Designing a minibinder against a Burkholderia integrase

The target is an integrase from Burkholderia, or possibly one domain of it: MLIREQGRLIKVLRVEPPKAPPSRGRRREHVLGTFRSDEPIPPHLLDALTRDERKALARWLAVYRESQARVDARTTLAVAPALLESLVSALEVAADTLSAAEADHLWAQLQAIARTLKRAGHPRPRAARRPPAPPPGQQDFFGECDELVQLAEQ

The starting minibinder is: SAEVARAIIDQIASSSPEFVERLLAEAKRRLPISEKKFETLKGLVQRIRDAESEAEKDRLQEEFMSAFSEKFINRLGILVVQNRPADRRARQ

All structures and binding outcomes here come from computation, not from measurement.

1. Q: The starting design is our first parent, meaning the best design so far. What do S15N and R89K do, given that the binder's loop residue S15 only grazes target G7 and its R89 only grazes target D38? A: Predicted binding is weaker, and the model cannot place the variant reliably. Such faint original contacts do not explain the loss.

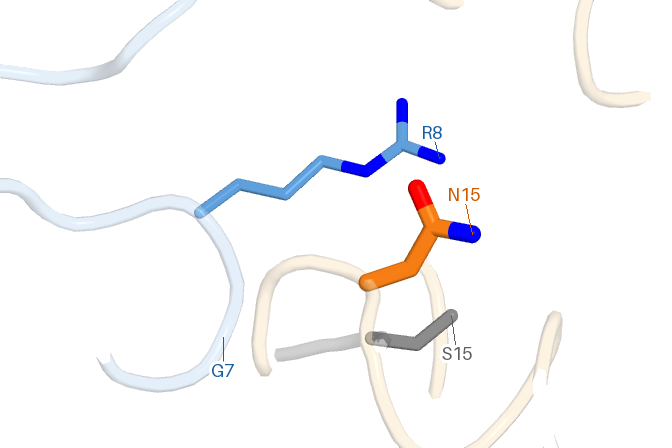
S15N beside target G7 and R8, with the old side chain gray, the new one orange and target residues blue, as in every close-up. Here and below, any dashes link polar atoms that lie close in one sampled model; the text goes by what most predictions agree on, which may be fewer bonds.

2. Q: Binder E3, in helix 1, brushes target A78, while loop residue R84 forms a salt bridge with target D72 and hydrogen bonds to T76 and the D72 backbone. How do E3F and R84Y fare? A: The pair ranks worse, with no dependable binding pose. Tyrosine cannot make the salt bridge and its ring may fit poorly, though E3F could also be responsible.

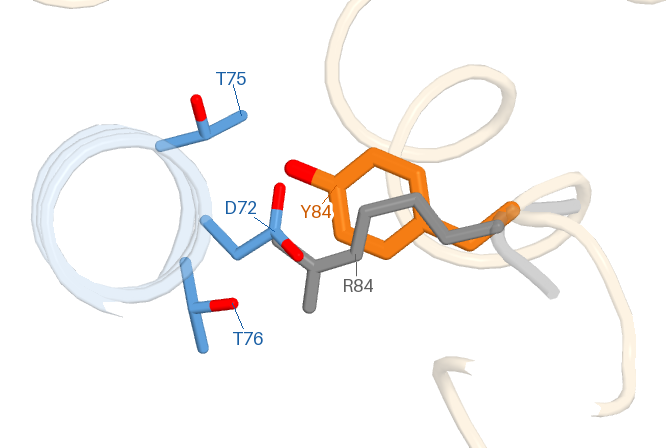
R84Y with target D72, T75 and T76.

3. Q: The binder's loop residue S16 rests against target G7, their backbones hydrogen bonded. What happens with S16A, plus R89Y at the light contact with target D38? A: This variant is predicted to bind worse, and its placement is uncertain. Alanine could in principle keep a backbone hydrogen bond, so the cause is unclear.

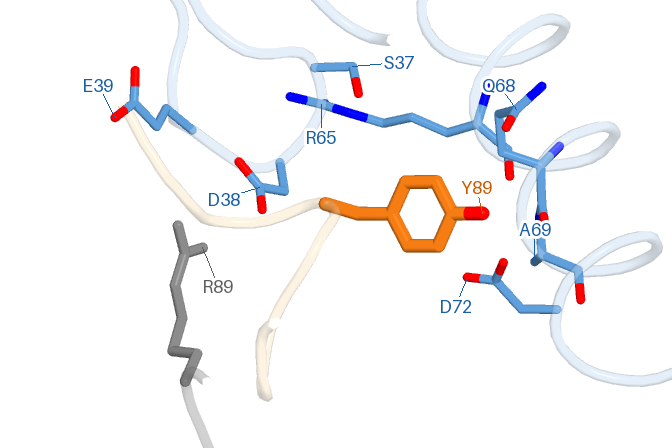
R89Y overlaid on the parent's pose, near target S37, D38, E39, R65, Q68, A69 and D72.

4. Q: Binder S14, at the end of helix 1, hydrogen bonds to target Q68, and S15 skims target G7. What comes of S14Y with S15T? A: The substitutions are predicted to be tolerated, ranking about level with the parent, which stays. Y14 lies against target Y64 and Q68 and hydrogen bonds to their backbone, while T15 brushes G7 and R8. Binder D10 loses its salt bridge to target R74, perhaps cancelling any gain.

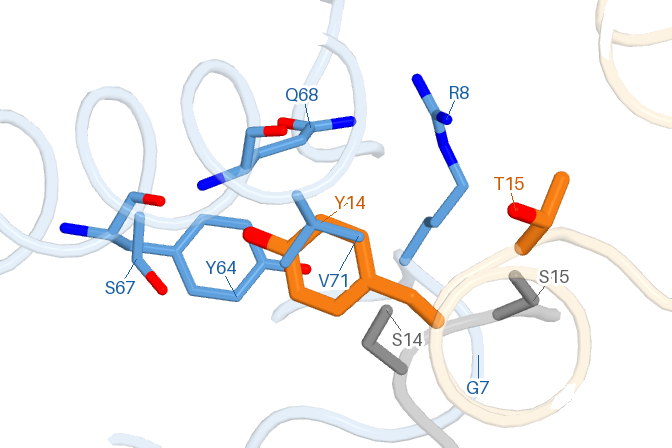
S14Y and S15T among target G7, R8, Y64, S67, Q68 and V71.

5. Q: In helix 5, binder N74 sits against target A82. What does N74I do on its own? A: It is predicted to be damaging and leaves the pose in doubt. A hydrophobic residue seems a natural partner for alanine, but this site may prefer a compact, polar side chain.

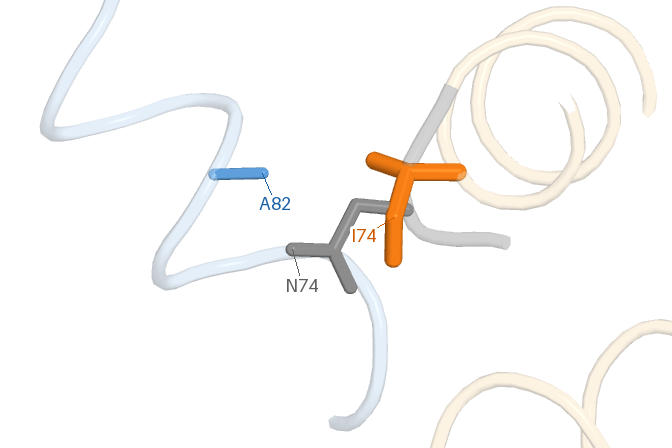
N74I next to target A82.

6. Q: Binder G77, also in helix 5, has only a glancing contact with target V79, as R89 does with target D38. How does G77K with R89Y compare? A: It ranks worse, without a trustworthy pose. Lysine may crowd the hydrophobic V79, but R89Y has now appeared in two weaker variants and is also a suspect.

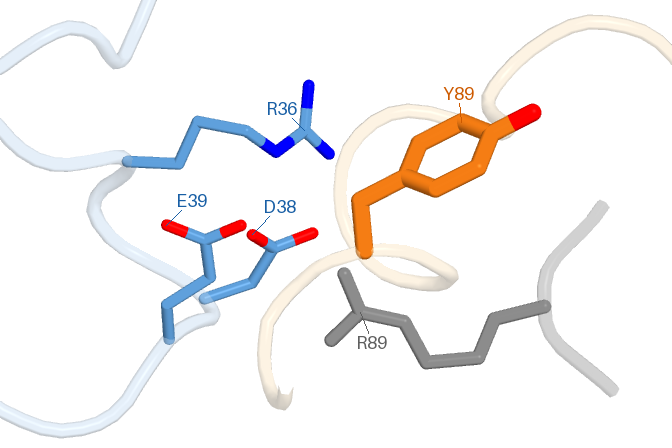
R89Y superimposed on the parent's pose, with target R36, D38 and E39.

7. Q: Binder A7, in helix 1, nestles against target T75, and R84 pairs with target D72 and hydrogen bonds to T76. What is the effect of A7E and R84K? A: Predicted binding is weaker, and no clear pose emerges. Lysine keeps the positive charge, but that does not preserve the parent's ranking here. Glutamate may be too large and polar for alanine's spot, although the two effects cannot be separated.

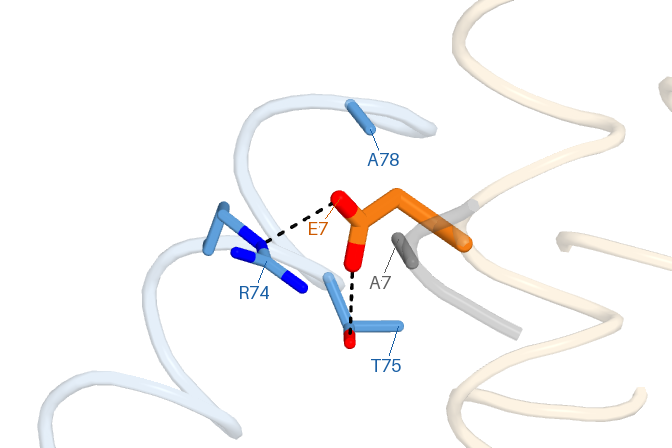
A7E facing target R74, T75 and A78.

8. Q: How does N74M, a flexible, unbranched replacement, fare where the binder's asparagine meets target A82? A: It is predicted to bind worse, and the model is unsure where it sits. Isoleucine and methionine each lose ground alone, which suggests that asparagine's size or polarity matters more than added hydrophobic surface.

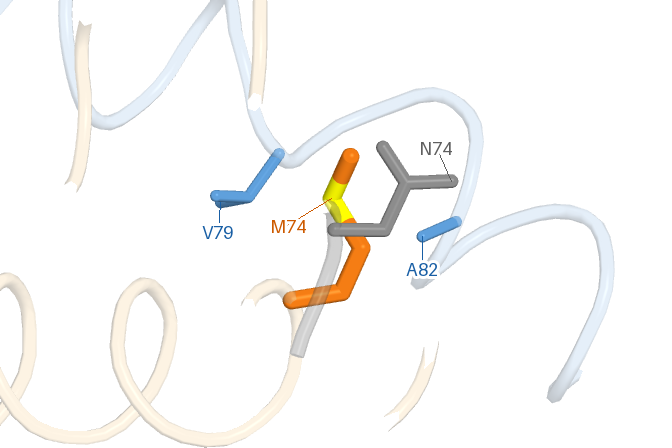
N74M beside target V79 and A82.

9. Q: Binder S14 hydrogen bonds to target Q68, and S16 to the backbone of target G7. What follows from S14N and S16Y? A: The combination ranks worse and cannot be positioned with confidence. Both new side chains are larger and can still hydrogen bond, but without a reliable structure we cannot say which is the poor fit.

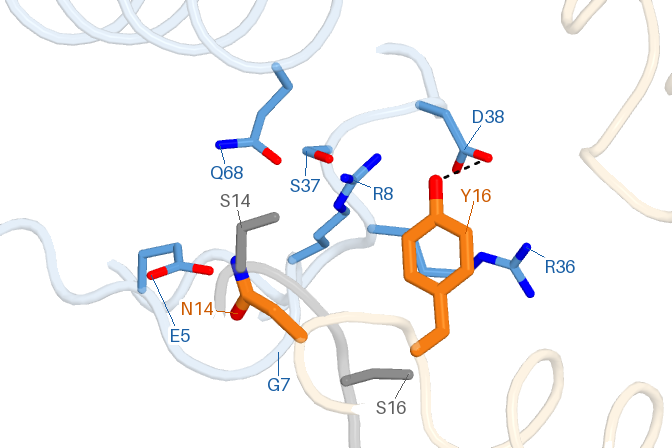
S16Y and S14N with target E5, G7, R8, R36, S37, D38 and Q68.

10. Q: Binder I78, in helix 5, lies on target V79, A82 and L83. What if I78R is combined with S14A, at the serine that bonds to target Q68? A: Together they are predicted to be damaging, and the binding mode is unresolved. Putting a charge on that hydrophobic patch is a likely cost, though the loss of the serine hydroxyl may contribute.

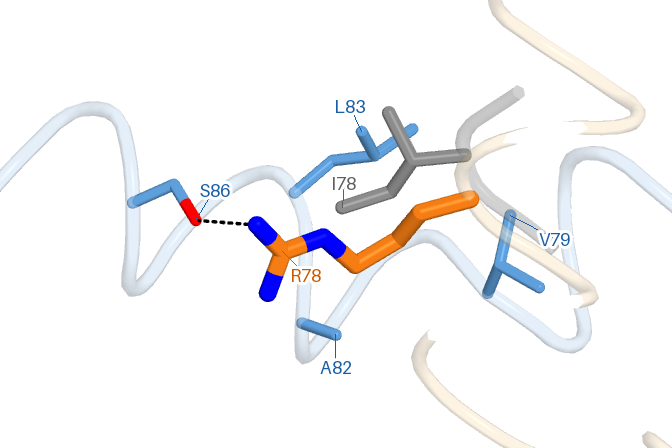
I78R against target V79, A82, L83 and S86.

11. Q: What about S14Y with S16F, replacing the binder serines that contact target Q68 and G7? A: Predicted binding is stronger, and this variant becomes the parent. F16 settles against target R8, R36, S37 and D38, the Y14 backbone hydrogen bonds to R8, and binder E18 gains a salt bridge to R36. The phenyl ring probably benefits from the arginines' long side chains, although neither substitution is tested alone. Tyrosine at 16 ranked worse in trial 9, perhaps because of its hydroxyl or the accompanying S14N.

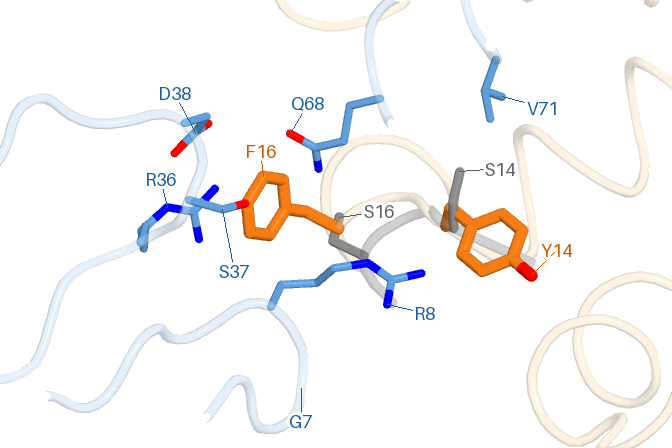
S16F and S14Y among target G7, R8, R36, S37, D38, Q68 and V71.

12. Q: Binder E18, in helix 2, pairs with target R36 but also lies near the negative D38, while G77 just reaches target V79. How do E18D and G77S turn out? A: The variant ranks far worse, with no credible pose. The shorter aspartate may fall short of R36, or position 77 may have little room for a side chain, which would also fit trial 6.

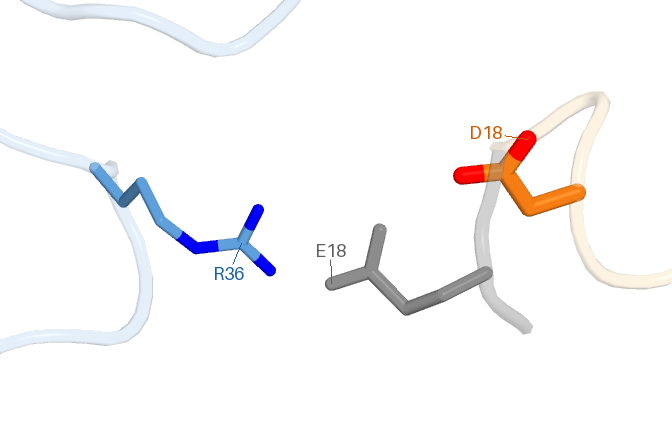
E18D laid onto the parent's pose, beside target R36.

13. Q: In helix 1, binder E3 lightly contacts target A78, and V4 skims target A78 and V79. What do E3Q and V4L bring? A: Predicted binding is far weaker, and the placement becomes unreliable. Leucine might crowd the target helix, but these slight contacts do not account for so large a drop.

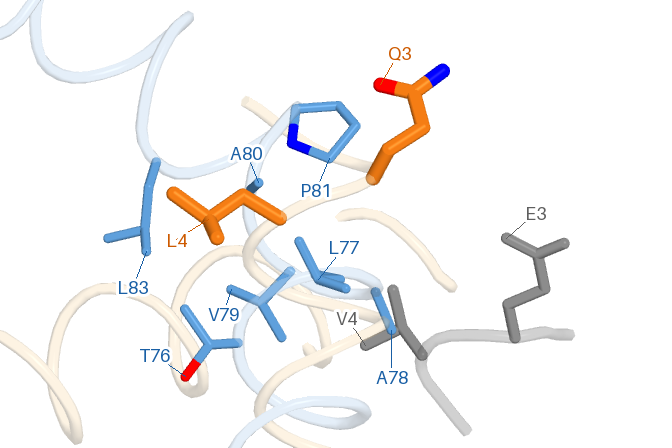
V4L and E3Q overlaid on the parent's pose, with target T76, L77, A78, V79, A80, P81 and L83.

14. Q: Binder R84 still has its salt bridge to target D72 and hydrogen bonds to T76 and the D72 backbone. What does R84M do alone? A: It is predicted to be advantageous and is carried forward. M84 gives up those polar interactions to lie against target D72 and T75, and the gain comes despite binder R88 now approaching the similarly charged target R8. A flexible, uncharged chain may fit better here and cost less to bury. The earlier tyrosine and lysine variants had other substitutions and a different parent, so they are imperfect comparisons.

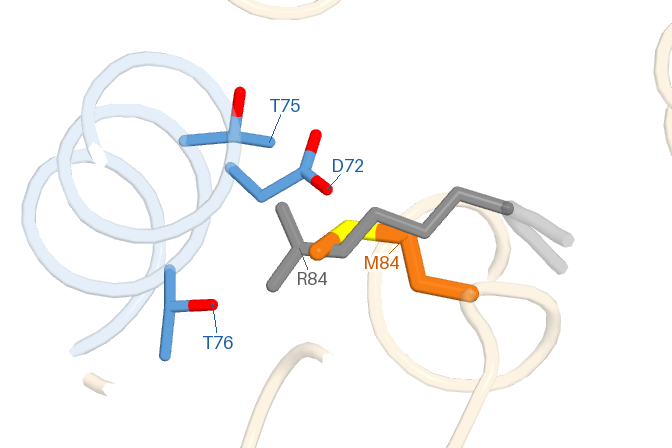
R84M alongside target D72, T75 and T76.

15. Q: Binder Y14 hydrogen bonds to target R8 through its backbone, and S15 brushes the same arginine. What is the result of Y14S with S15N? A: The pair is predicted to bind better and becomes the parent. S14 keeps the backbone bond, so that contact needs no tyrosine. N15 now rests against R8, and binder R88 is no longer close to that positive charge, either of which may help. S15N ranked worse alongside R89K in trial 1, so its value may depend on surrounding residues such as F16.

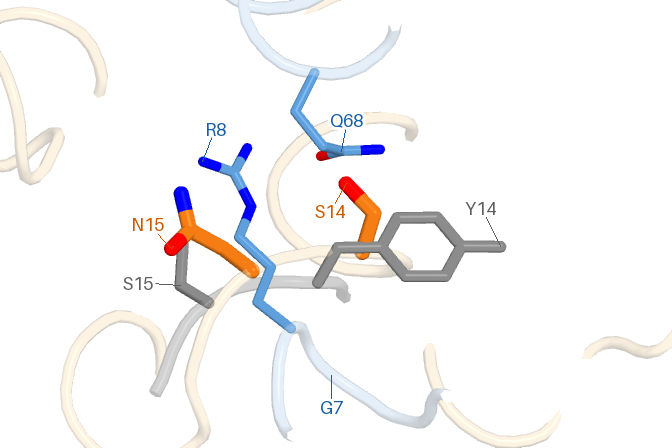
Y14S and S15N near target G7, R8 and Q68.

The best design overall comes from trial 15. It carries S15N, S16F and R84M, ranks far better than the start and has a confidently predicted interface.

Its sequence is: SAEVARAIIDQIASNFPEFVERLLAEAKRRLPISEKKFETLKGLVQRIRDAESEAEKDRLQEEFMSAFSEKFINRLGILVVQNMPADRRARQ

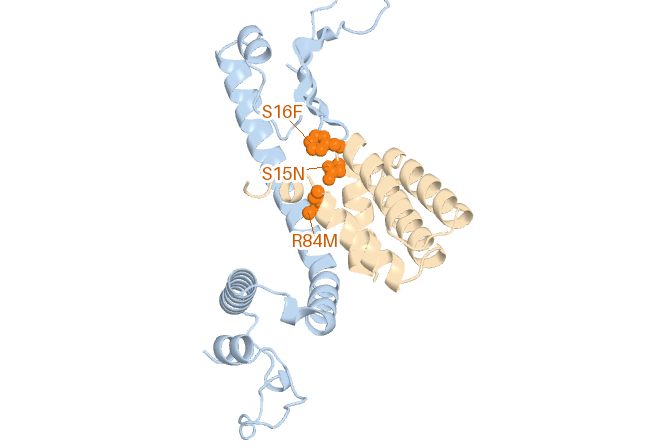
The final complex, with the target pale blue, the binder pale orange and side chains that differ from the start as orange spheres.

What does this target want from a binder? Along its helix, the predictions favor mostly small or hydrophobic side chains: binder V4 on target V79, A7 on T75, I78 on A82 and L83, V81 on T76 and V79, and M84 on D72 and T75. Polar residues matter too, with binder N74 against target A82 and Q11 hydrogen bonding to target R8, D72 and T75.

On the neighboring strands and loops, they favor phenylalanine at binder position 16, against target R8, L9, R36 and D38. Binder N15 and the S14 backbone also engage R8, and a glutamate at 18 reaches R36.

The clearest thing to avoid, by these predictions, is isoleucine or methionine at binder position 74. Paired substitutions also suggest caution with charges at 7 or 78, larger residues at 4 or 77, a shorter acid at 18, and replacing E3 or R89. A salt bridge at 84 need not be preserved, since uncharged methionine is predicted to bind better there.